Target sequence: MESYAYARTGYHRGLDALRRSGWKGHGPVPWEHEPNRGFLRALHALARAAQAIGEQDEYERCTQFLKDSSPAAAQTLG

Starting nanobody sequence: QVQLVESGGGLVQPGGSLRLSCAASGFTSKYYNFAWFRQAPGKEREGVSWLFERYAYETYVDSVKDRFTISRHNANNTVYLQMNMLKPEDTAIYYCAASEDKGFEEAEEAYDYWGQGTQVTVSS

A model of the two together, with the target as the first chain:
């Protein structure tokens, strides 16, 4: 429960930062670009937290979002 | 066809709370953007809060940050706006709006579906 709440906070802050840098909610977020890695790790952590508490729809949303944003991150964090 | 119906408006004293509801139906896509807009007498309609459903991501105009919370619970197709610490300047007609996912669009023009509005009045 607390693990999911902490993952959510990091995720939201990561999205805030991406939006400030100009990301419009679509298109790639490359793993190779170091500033993106905090967000990609937060998204991966959120997916794992959702899975752990049985929130299947949230897990699927996060997993697909990670793949859409960075296939390299999806493979690396795995 | 997407239909939105607001409820929960009313008269409250300064410092009070209200929760607005937006019952939604007719969705044809998996994800939508939802927003609350408001229009005070004699003013232009302004954005208040946004929920970007694909990203489970909520944003707020600065004047309501930390006082208002947008949410959507369960699969019941209802979007809420919890309004706390209400001030006279929050007096307005509040509108629920929606669009299919188009990224982080906050402008009124990006929203295709609108409710008829619910009045919120904050006065002593």
């Amino acid at each position: 429960m607390e693990s999911y709440a902490y993952a959510r906070t990091g995720y939201h802050r990561g999205l805030d930062a991406l939006r400030r840098s100009g990301w419009k909610g679509h298109g790639p977020v490359p793993w190779e670009h170091e500033p993106n890695r905090g967000f990609l790790r937060a998204l991966h952590a959120l997916a794992r937290a959702a899975q752990a508490i049985g929130e299947q729809d949230e897990y699927e949303r996060c997993t697909q979002f990670l793949k859409d944003s960075s296939p390299a991150a999806a493979q690396t964090l795995g | 066809q997407v239909q939105l119906v607001e409820s929960g408006g009313g008269l409250v004293q300064p410092g009070g709370s209200l929760r607005l509801s937006c019952a939604a139906s007719g969705f044809t896509s998996k994800y939508y953007n939802f927003a609350w807009f408001r229009q005070a007498p004699g003013k232009e309609r302004e954005g208040v809060s946004w929920l970007f459903e694909r990203y489970a991501y909520e944003t707020y105009v600065d004047s309501v940050k930390d006082r208002f919370t947008i949410s959507r619970h369960n699969a019941n197709n209802t979007v809420y706006l919890q309004m706390n610490m209400l001030k006279p300047e929050d007096t307005a007609i509040y509108y629920c709006a929606a669009s299919e996912d188009k990224g982080f669009e906050e402008a009124e023009e990006a929203y295709d579906y609108w409710g008829q509005g619910t009045q919120v009045t904050v006065s002593s």

The target is a DUF3151 domain-containing protein from Actinomycetes, possibly just one domain of it. The site includes its helical residues Y11, H12, L15, D16, R19, E58, R61 and F65, with R8 nearby, and the loop residues W23, K24, G25 and H26. The binder, a 124-residue nanobody, meets this surface with CDR2 and CDR3. Residues are numbered sequentially along each chain, not by an antibody scheme.

All structures and outcomes here are computed, and none has been tested in the laboratory. Each step edits the best design so far, called the parent, and is compared with it.

## Step 1: G103L

Q: The binder's G103, in CDR3, only grazes the target's K24 and G25. What happens when G103L puts a branched hydrophobic side chain there?

A: The edit is predicted to diminish binding, and the parent stays. L103 does pack against the target's K24, G25 and H26, but the neighboring binder residue F104 loses its backbone hydrogen bond with K24. The added bulk probably shifts CDR3, costing more than the new packing returns.

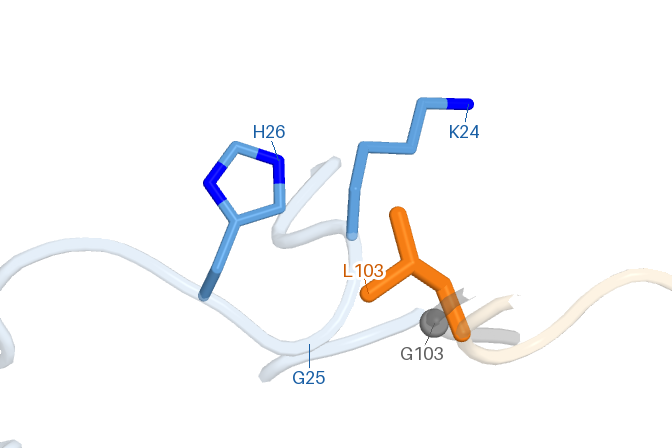
G103L beside the target's K24, G25 and H26, with the old side chain in gray, the new one in orange and target residues in blue. Here and below, any dashes link polar atoms that lie close in one sampled model; the discussion ignores those that don't recur across predictions.

## Step 2: F104P

Q: In CDR3, F104 rests against the target's R19, W23, K24 and G25, and shares a backbone hydrogen bond with K24. How does F104P fare?

A: Predicted affinity falls, so F104 remains. The variant has no reliable pose from which to read contacts. Proline lacks both the broad aromatic face and the backbone NH of phenylalanine, so it may compromise packing and hydrogen bonding together.

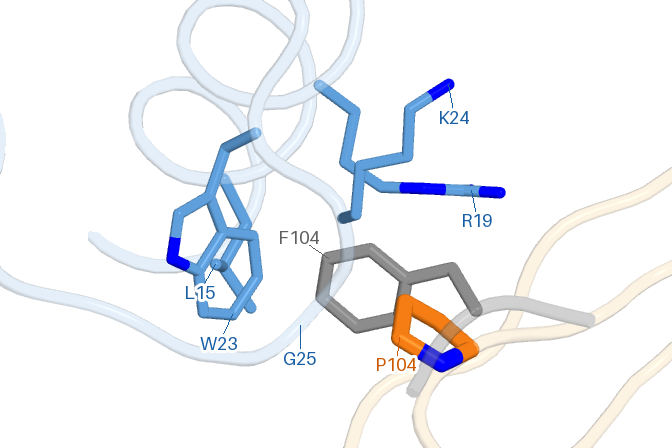
F104P with the target's L15, R19, W23, K24 and G25.

## Step 3: A56G and E106K

Q: The backbone of A56, in CDR2, hydrogen-bonds to the target's R8, while E106, in CDR3, forms a salt bridge with the target's R19. What follows from making A56G and E106K together?

A: The pair is predicted to be severely damaging and is dropped. The binder can no longer be placed with confidence. A lysine facing R19 would turn attraction into repulsion, while glycine could loosen CDR2, but this step alone cannot separate the two effects.

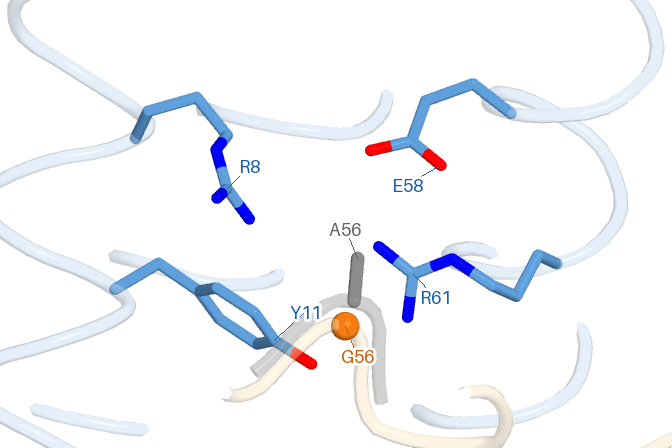
A56G, with the variant laid onto the earlier design's pose, near the target's R8, Y11, E58 and R61.

## Step 4: Y57M

Q: Y57, in CDR2, lies along the target's H12, L15, D16 and R19, and hydrogen-bonds to D16 and R19. What does Y57M, with its flexible, nonpolar side chain, do here?

A: The variant is inferior by the score, and the parent stands. Its pose is uncertain. Methionine could plausibly cover L15, but it is a poor hydrogen-bonding partner, which suggests that this partly charged patch needs more than hydrophobic contact.

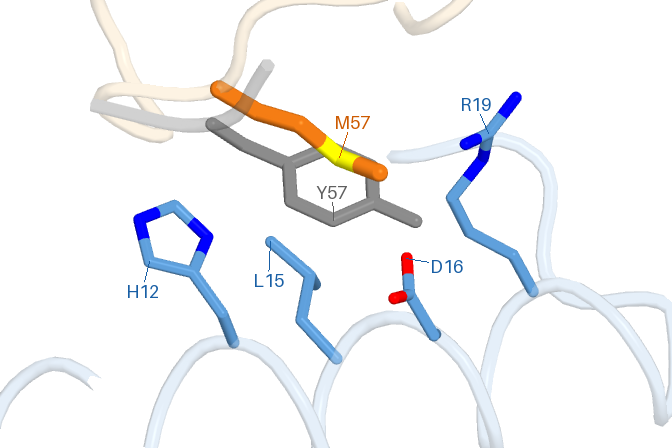
Y57M with the target's H12, L15, D16 and R19.

## Step 5: A56G

Q: The binder's A56 reaches the target's R8 through its backbone. What is the effect of A56G on its own?

A: It is predicted to be harmless, scoring about level with the parent, and is not adopted. G56 keeps the hydrogen bond to R8, which needs no side chain. This points to E106K as the likely source of the loss in step 3, although that edit is not tested alone.

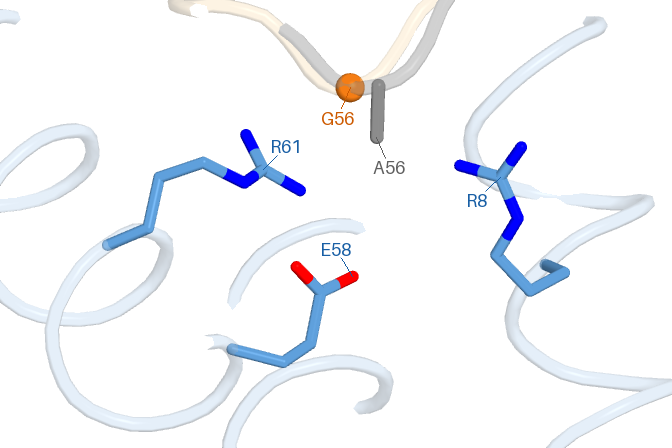
A56G near the target's R8, E58 and R61.

## Step 6: A56N and E58K

Q: In CDR2, A56 has its backbone bond to the target's R8, and the binder's E58 makes a salt bridge with R8 and a backbone hydrogen bond to the target's H12. How do A56N and E58K work out together?

A: They are predicted to boost binding, and this design becomes the parent. N56 hydrogen-bonds to the target's E58, K58 keeps the backbone bond to H12, and the binder's Y55 gains packing against the target's W23. Both links to R8 disappear, so they seem dispensable. An amide suits a neighboring carboxylate, and CDR2 may settle better as a result, but neither edit can be credited separately.

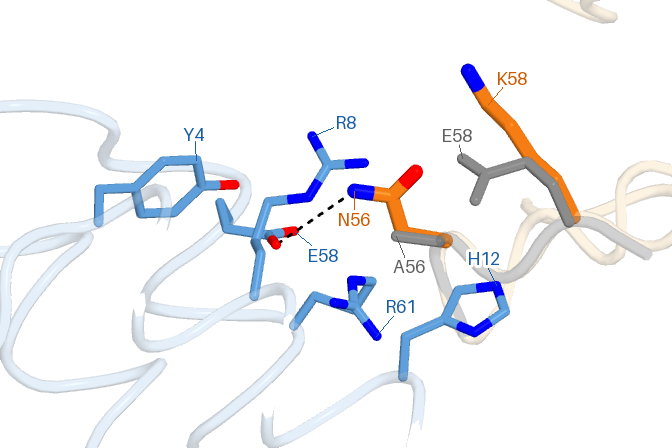
A56N and E58K with the target's Y4, R8, H12, E58 and R61.

## Step 7: K58W

Q: The binder's K58 holds the target's H12 through a backbone hydrogen bond. What comes of the large aromatic ring introduced by K58W?

A: The edit is predicted to be tolerated, with no clear gain, so K58 stays. W58 retains the backbone bond and packs against the target's R8 and H12, while the binder's Y57 regains a hydrogen bond to R19. The extra contacts do not explain the flat result, though the bond shared by glutamate, lysine and tryptophan suggests that the side chain matters little here.

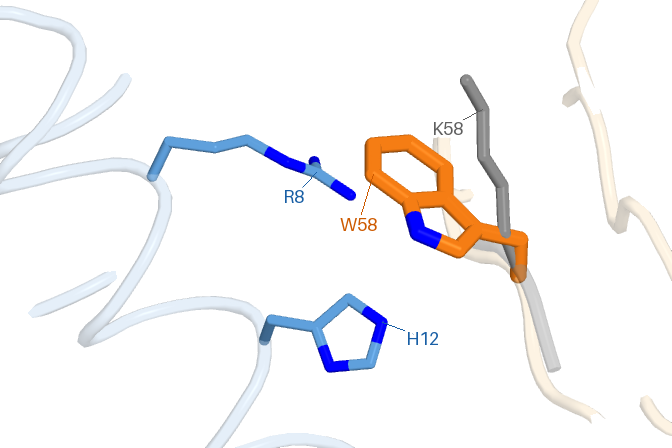
K58W beside the target's R8 and H12.

## Step 8: N56W and Y57F

Q: The binder's N56 hydrogen-bonds to the target's E58, and Y57 packs on the target's H12, L15 and D16 as well as R19, with a hydrogen bond to D16. What is the result of N56W with Y57F?

A: Predicted affinity falls sharply, and neither edit is kept. No dependable pose emerges. Tryptophan may be too large for a position that has held only small residues, and phenylalanine lacks the hydroxyl that can bond to D16. Either or both could be responsible.

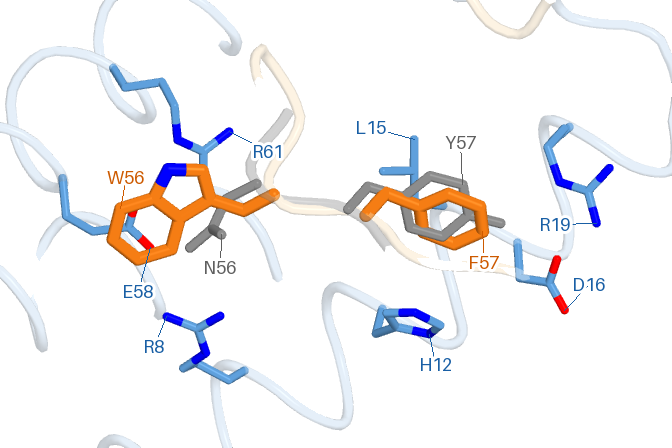
N56W and Y57F with the target's R8, H12, L15, D16, R19, E58 and R61.

## Step 9: K58M and F104Y

Q: The binder's K58 has a backbone bond to the target's H12, and F104 sits against the target's R19, W23, K24 and G25 while bonding to the K24 backbone. What happens with K58M plus F104Y?

A: The combination is predicted to be very harmful and is set aside. The modelled complex is too uncertain to show new contacts. Since position 58 has accepted quite different side chains, suspicion leans toward F104Y, but the pair does not settle the matter.

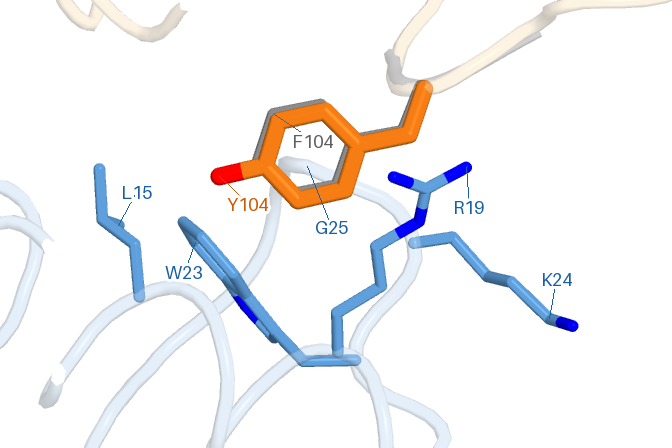
F104Y with the target's L15, R19, W23, K24 and G25.

## Step 10: F104Y

Q: The ring of the binder's F104 is framed by the target's R19, W23, K24 and G25. How does F104Y, which adds only a hydroxyl, perform alone?

A: It is far inferior by the score, and the parent is unchanged. Again the binder has no trustworthy placement, so this edit is enough to account for step 9. The ring probably occupies a snug space where a hydroxyl either clashes or is buried without a partner.

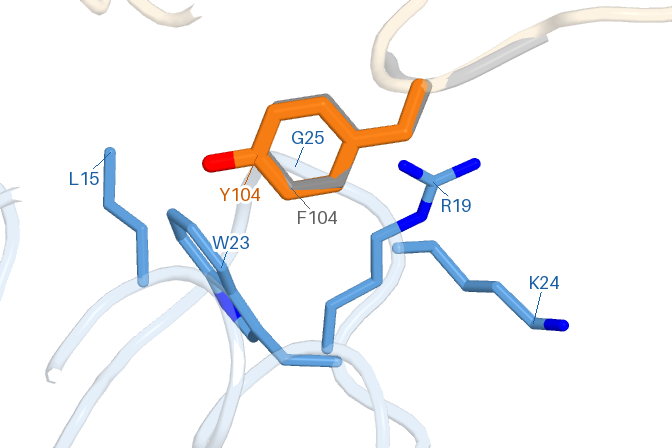
F104Y among the target's L15, R19, W23, K24 and G25.

## Step 11: R54K and N56G

Q: In the parent's CDR2, R54 has a backbone hydrogen bond to the target's R61 and a salt bridge with the target's D68, while N56 bonds to the target's E58. What do R54K and N56G do together?

A: They are predicted to diminish binding greatly and are not carried forward. K54 keeps the backbone bond but loses D68, and G56 loses the target's E58, only brushing Y11 and R61. The binder's Y55 also leaves W23, though Y57 picks up a hydrogen bond to R19. Glycine at 56 is tolerated in step 5, but there it replaces alanine; here it may undo the gain of step 6. The share due to each edit is unknown.

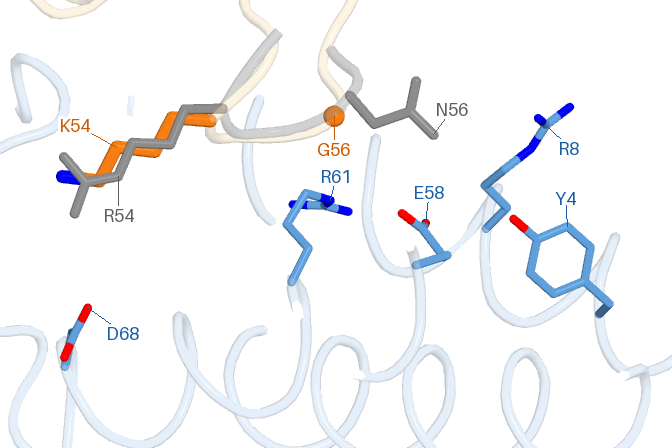
R54K and N56G with the target's Y4, R8, E58, R61 and D68.

## Step 12: R54E

Q: The binder's R54 pairs with the target's D68 through its side chain and with R61 through its backbone. What is the effect of reversing its charge with R54E?

A: The edit is predicted to be damaging, so R54 is retained. E54 preserves the backbone bond to R61, but the salt bridge is gone. A carboxylate near D68 is probably unwelcome, and glutamate cannot donate hydrogen bonds as arginine does.

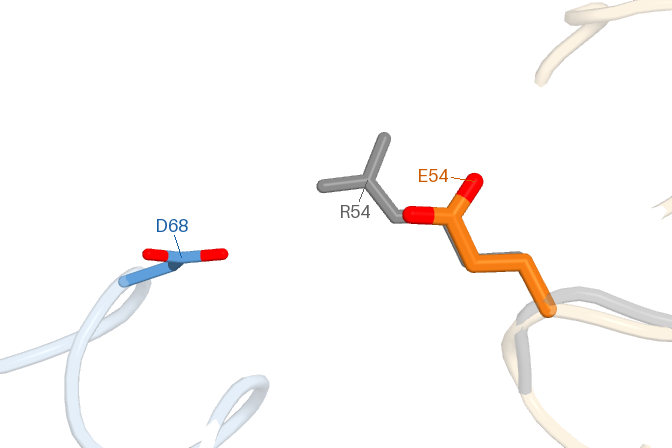
R54E near the target's D68.

## Step 13: A107G

Q: A107, in the binder's CDR3, has no lasting contact with the target. How does A107G affect the design?

A: Predicted affinity is essentially unchanged, and the parent stays. G107 has no steady contact either. The lost methyl group apparently does little to support the neighboring CDR3 residues that do bind in the model.

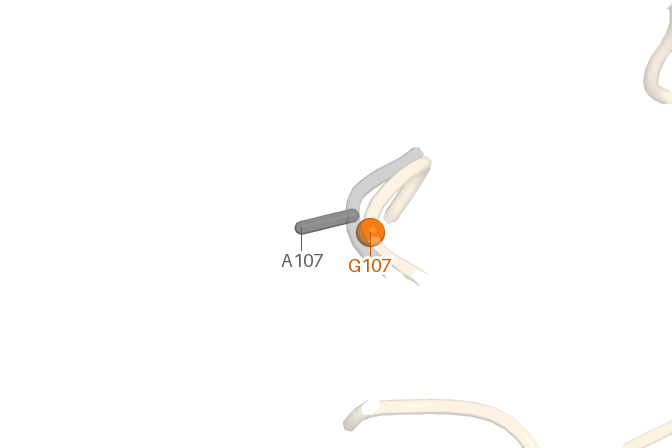
A107G, with no target residue close enough to be drawn.

## Step 14: Y55L

Q: Y55, in CDR2, packs against the target's W23, G25 and F65, hydrogen-bonds to the G25 backbone, and uses its own backbone to bond to the target's Y11 and R61. What happens with the smaller, aliphatic side chain of Y55L?

A: The edit is predicted to be advantageous, and it enters the parent. L55 keeps the packing and both of its backbone bonds. The tyrosine's bond to G25 is lost, but the binder's R54 now bonds to that backbone, giving up its salt bridge with D68. Leucine may fit the hydrophobic space between W23 and F65 better while leaving room for the arginine. The D68 bridge itself therefore looks optional.

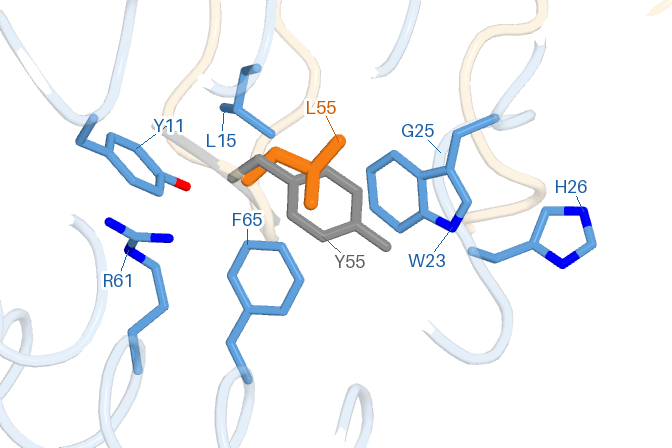
Y55L with the target's Y11, L15, W23, G25, H26, R61 and F65.

## Step 15: Y57R

Q: The binder's Y57 now packs on the target's H12, L15 and D16, and hydrogen-bonds to D16. What comes of placing a positive charge here with Y57R?

A: Predicted affinity rises, and the variant becomes the parent. R57 forms a salt bridge with D16, hydrogen-bonds to H12 and packs against L15, which the binder's F104 now touches too. Arginine likely suits this mixed patch because its long stem covers the leucine while its charged tip meets the aspartate. Methionine, in step 4, offers only the first of these.

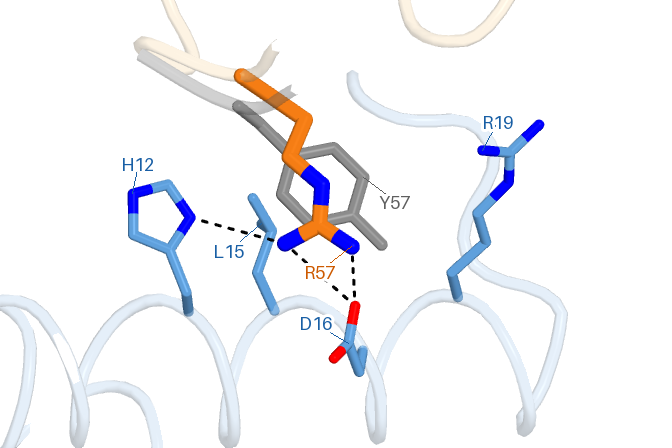
Y57R with the target's H12, L15, D16 and R19.

## Step 16: F104Q

Q: The binder's F104 now contacts the target's L15, R19, W23, K24 and G25, and still has its backbone bond with K24. How does the polar side chain of F104Q fare?

A: It is predicted to be strongly damaging and is discarded. Q104 keeps the backbone bond but packs only against R19. The losses spread along the binder: L55 parts from W23, R57 loses its bond to H12, and E106 loses its salt bridge with R19. The phenyl ring thus appears to steady both CDRs, which the backbone bond alone cannot do.

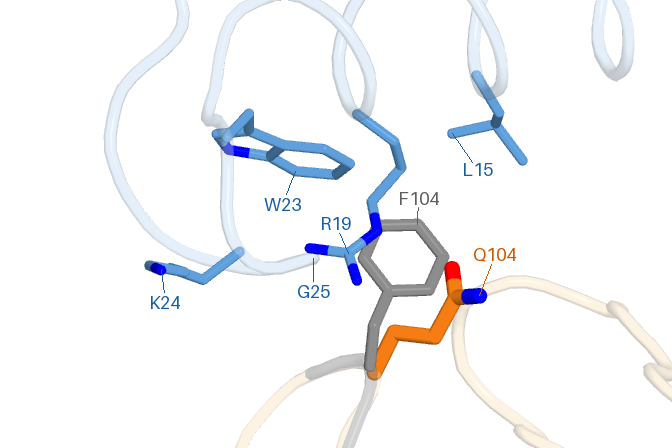
F104Q with the target's L15, R19, W23, K24 and G25.

## Step 17: F104L and E106I

Q: The binder's F104 fills the space between the target's L15, R19 and the W23 to G25 loop, and E106 pairs with R19. What follows when F104L and E106I make both positions aliphatic?

A: The variant is much inferior by the score, so both original residues remain. Its pose cannot be trusted. Leucine may underfill the space that the ring occupies, and isoleucine cannot form a salt bridge, but their effects are not separable here.

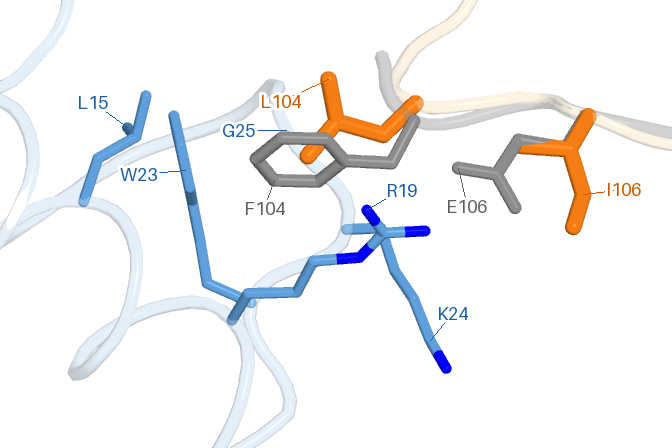
F104L and E106I, with the variant laid onto the earlier design's pose, near the target's L15, R19, W23, K24 and G25.

## Step 18: L55G

Q: In the current parent, L55 packs against the target's W23 and F65 and has a backbone bond to the target's Y11. What does L55G do?

A: Predicted affinity falls steeply, and L55 stays. The binder has no well-defined position. Glycine could in principle keep the backbone bond, but it would leave the hydrophobic space empty and make CDR2 more flexible. The gain from tyrosine to leucine seems to reflect fit rather than smallness.

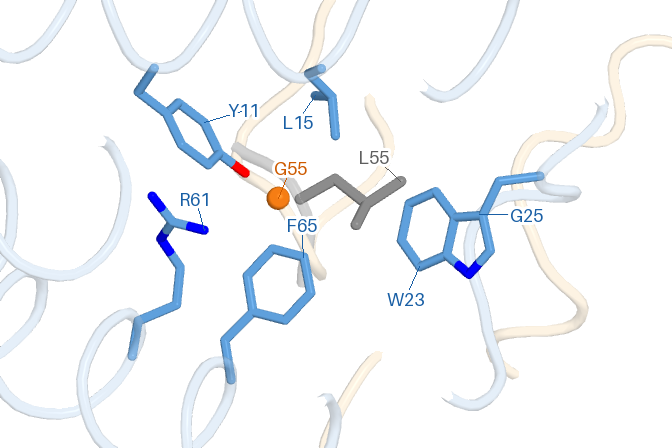
L55G, with the variant laid onto the earlier design's pose, near the target's Y11, L15, W23, G25, R61 and F65.

## Step 19: R54D and L55S

Q: The binder's R54 bonds to the target's G25 backbone and, through its own backbone, to R61, while L55 bonds to Y11 and packs on W23 and F65. What is the result of R54D with L55S?

A: The pair is predicted to be highly harmful and is not kept. No convincing pose is found. Aspartate cannot replace arginine as a hydrogen-bond donor, and serine is small and polar for a hydrophobic space. Both ideas agree with steps 12 and 18, though neither edit is isolated.

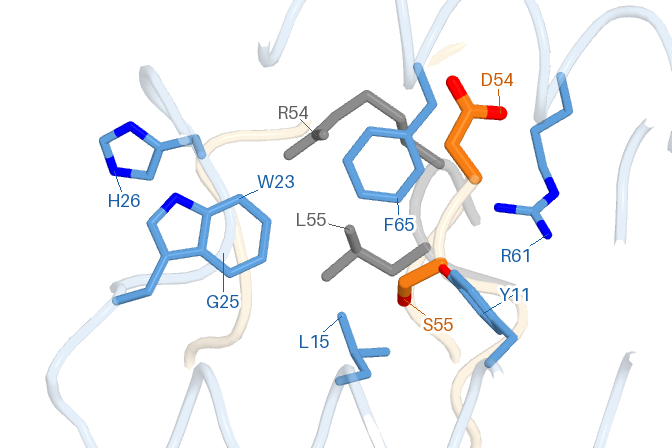
R54D and L55S, with the variant laid onto the earlier design's pose, near the target's Y11, L15, W23, G25, H26, R61 and F65.

## What the target wants

The best design is the parent from step 15, carrying Y55L, A56N, Y57R and E58K. It is far superior to the start by the score, and its interface is predicted with confidence.

Final sequence: QVQLVESGGGLVQPGGSLRLSCAASGFTSKYYNFAWFRQAPGKEREGVSWLFERLNRKTYVDSVKDRFTISRHNANNTVYLQMNMLKPEDTAIYYCAASEDKGFEEAEEAYDYWGQGTQVTVSS

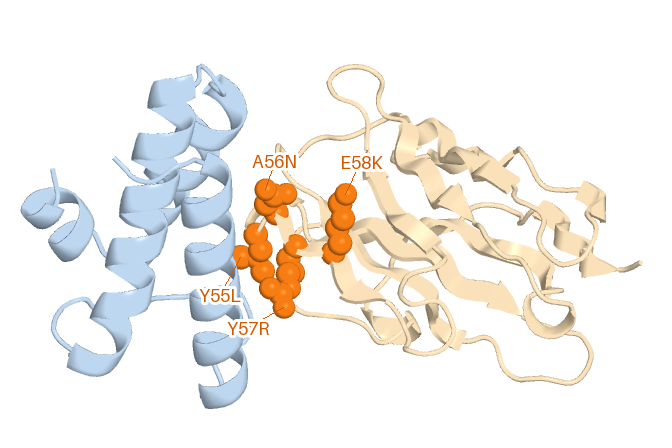
The whole final complex, with the target in pale blue, the binder in pale orange and the side chains that differ from the start as orange spheres.

The predictions favor two hydrophobic anchors on the binder. Position 104 does best with phenylalanine, against the target's L15, R19 and the W23 to G25 loop, with a backbone bond to K24. Position 55 does best with leucine, against the target's W23 and F65.

Around these anchors, they favor matched polar side chains: arginine at 57 for the target's D16 and H12, arginine at 54 for the G25 backbone, and glutamate at 106 for R19. Asparagine at 56 bonds to the target's E58 and, like the unedited Y31 in CDR1, packs on R61. The support for positions 56 and 106 is less direct, since it comes from paired edits. The binder's positions 58 and 107 appear permissive.

The predictions argue against proline, tyrosine or glutamine at 104, leucine at 103, glycine at 55, methionine at 57, an acidic residue at 54 and, probably, a positive charge at 106. On this target, extra contacts appear to matter less than well-fitted anchors with complementary polar groups beside them.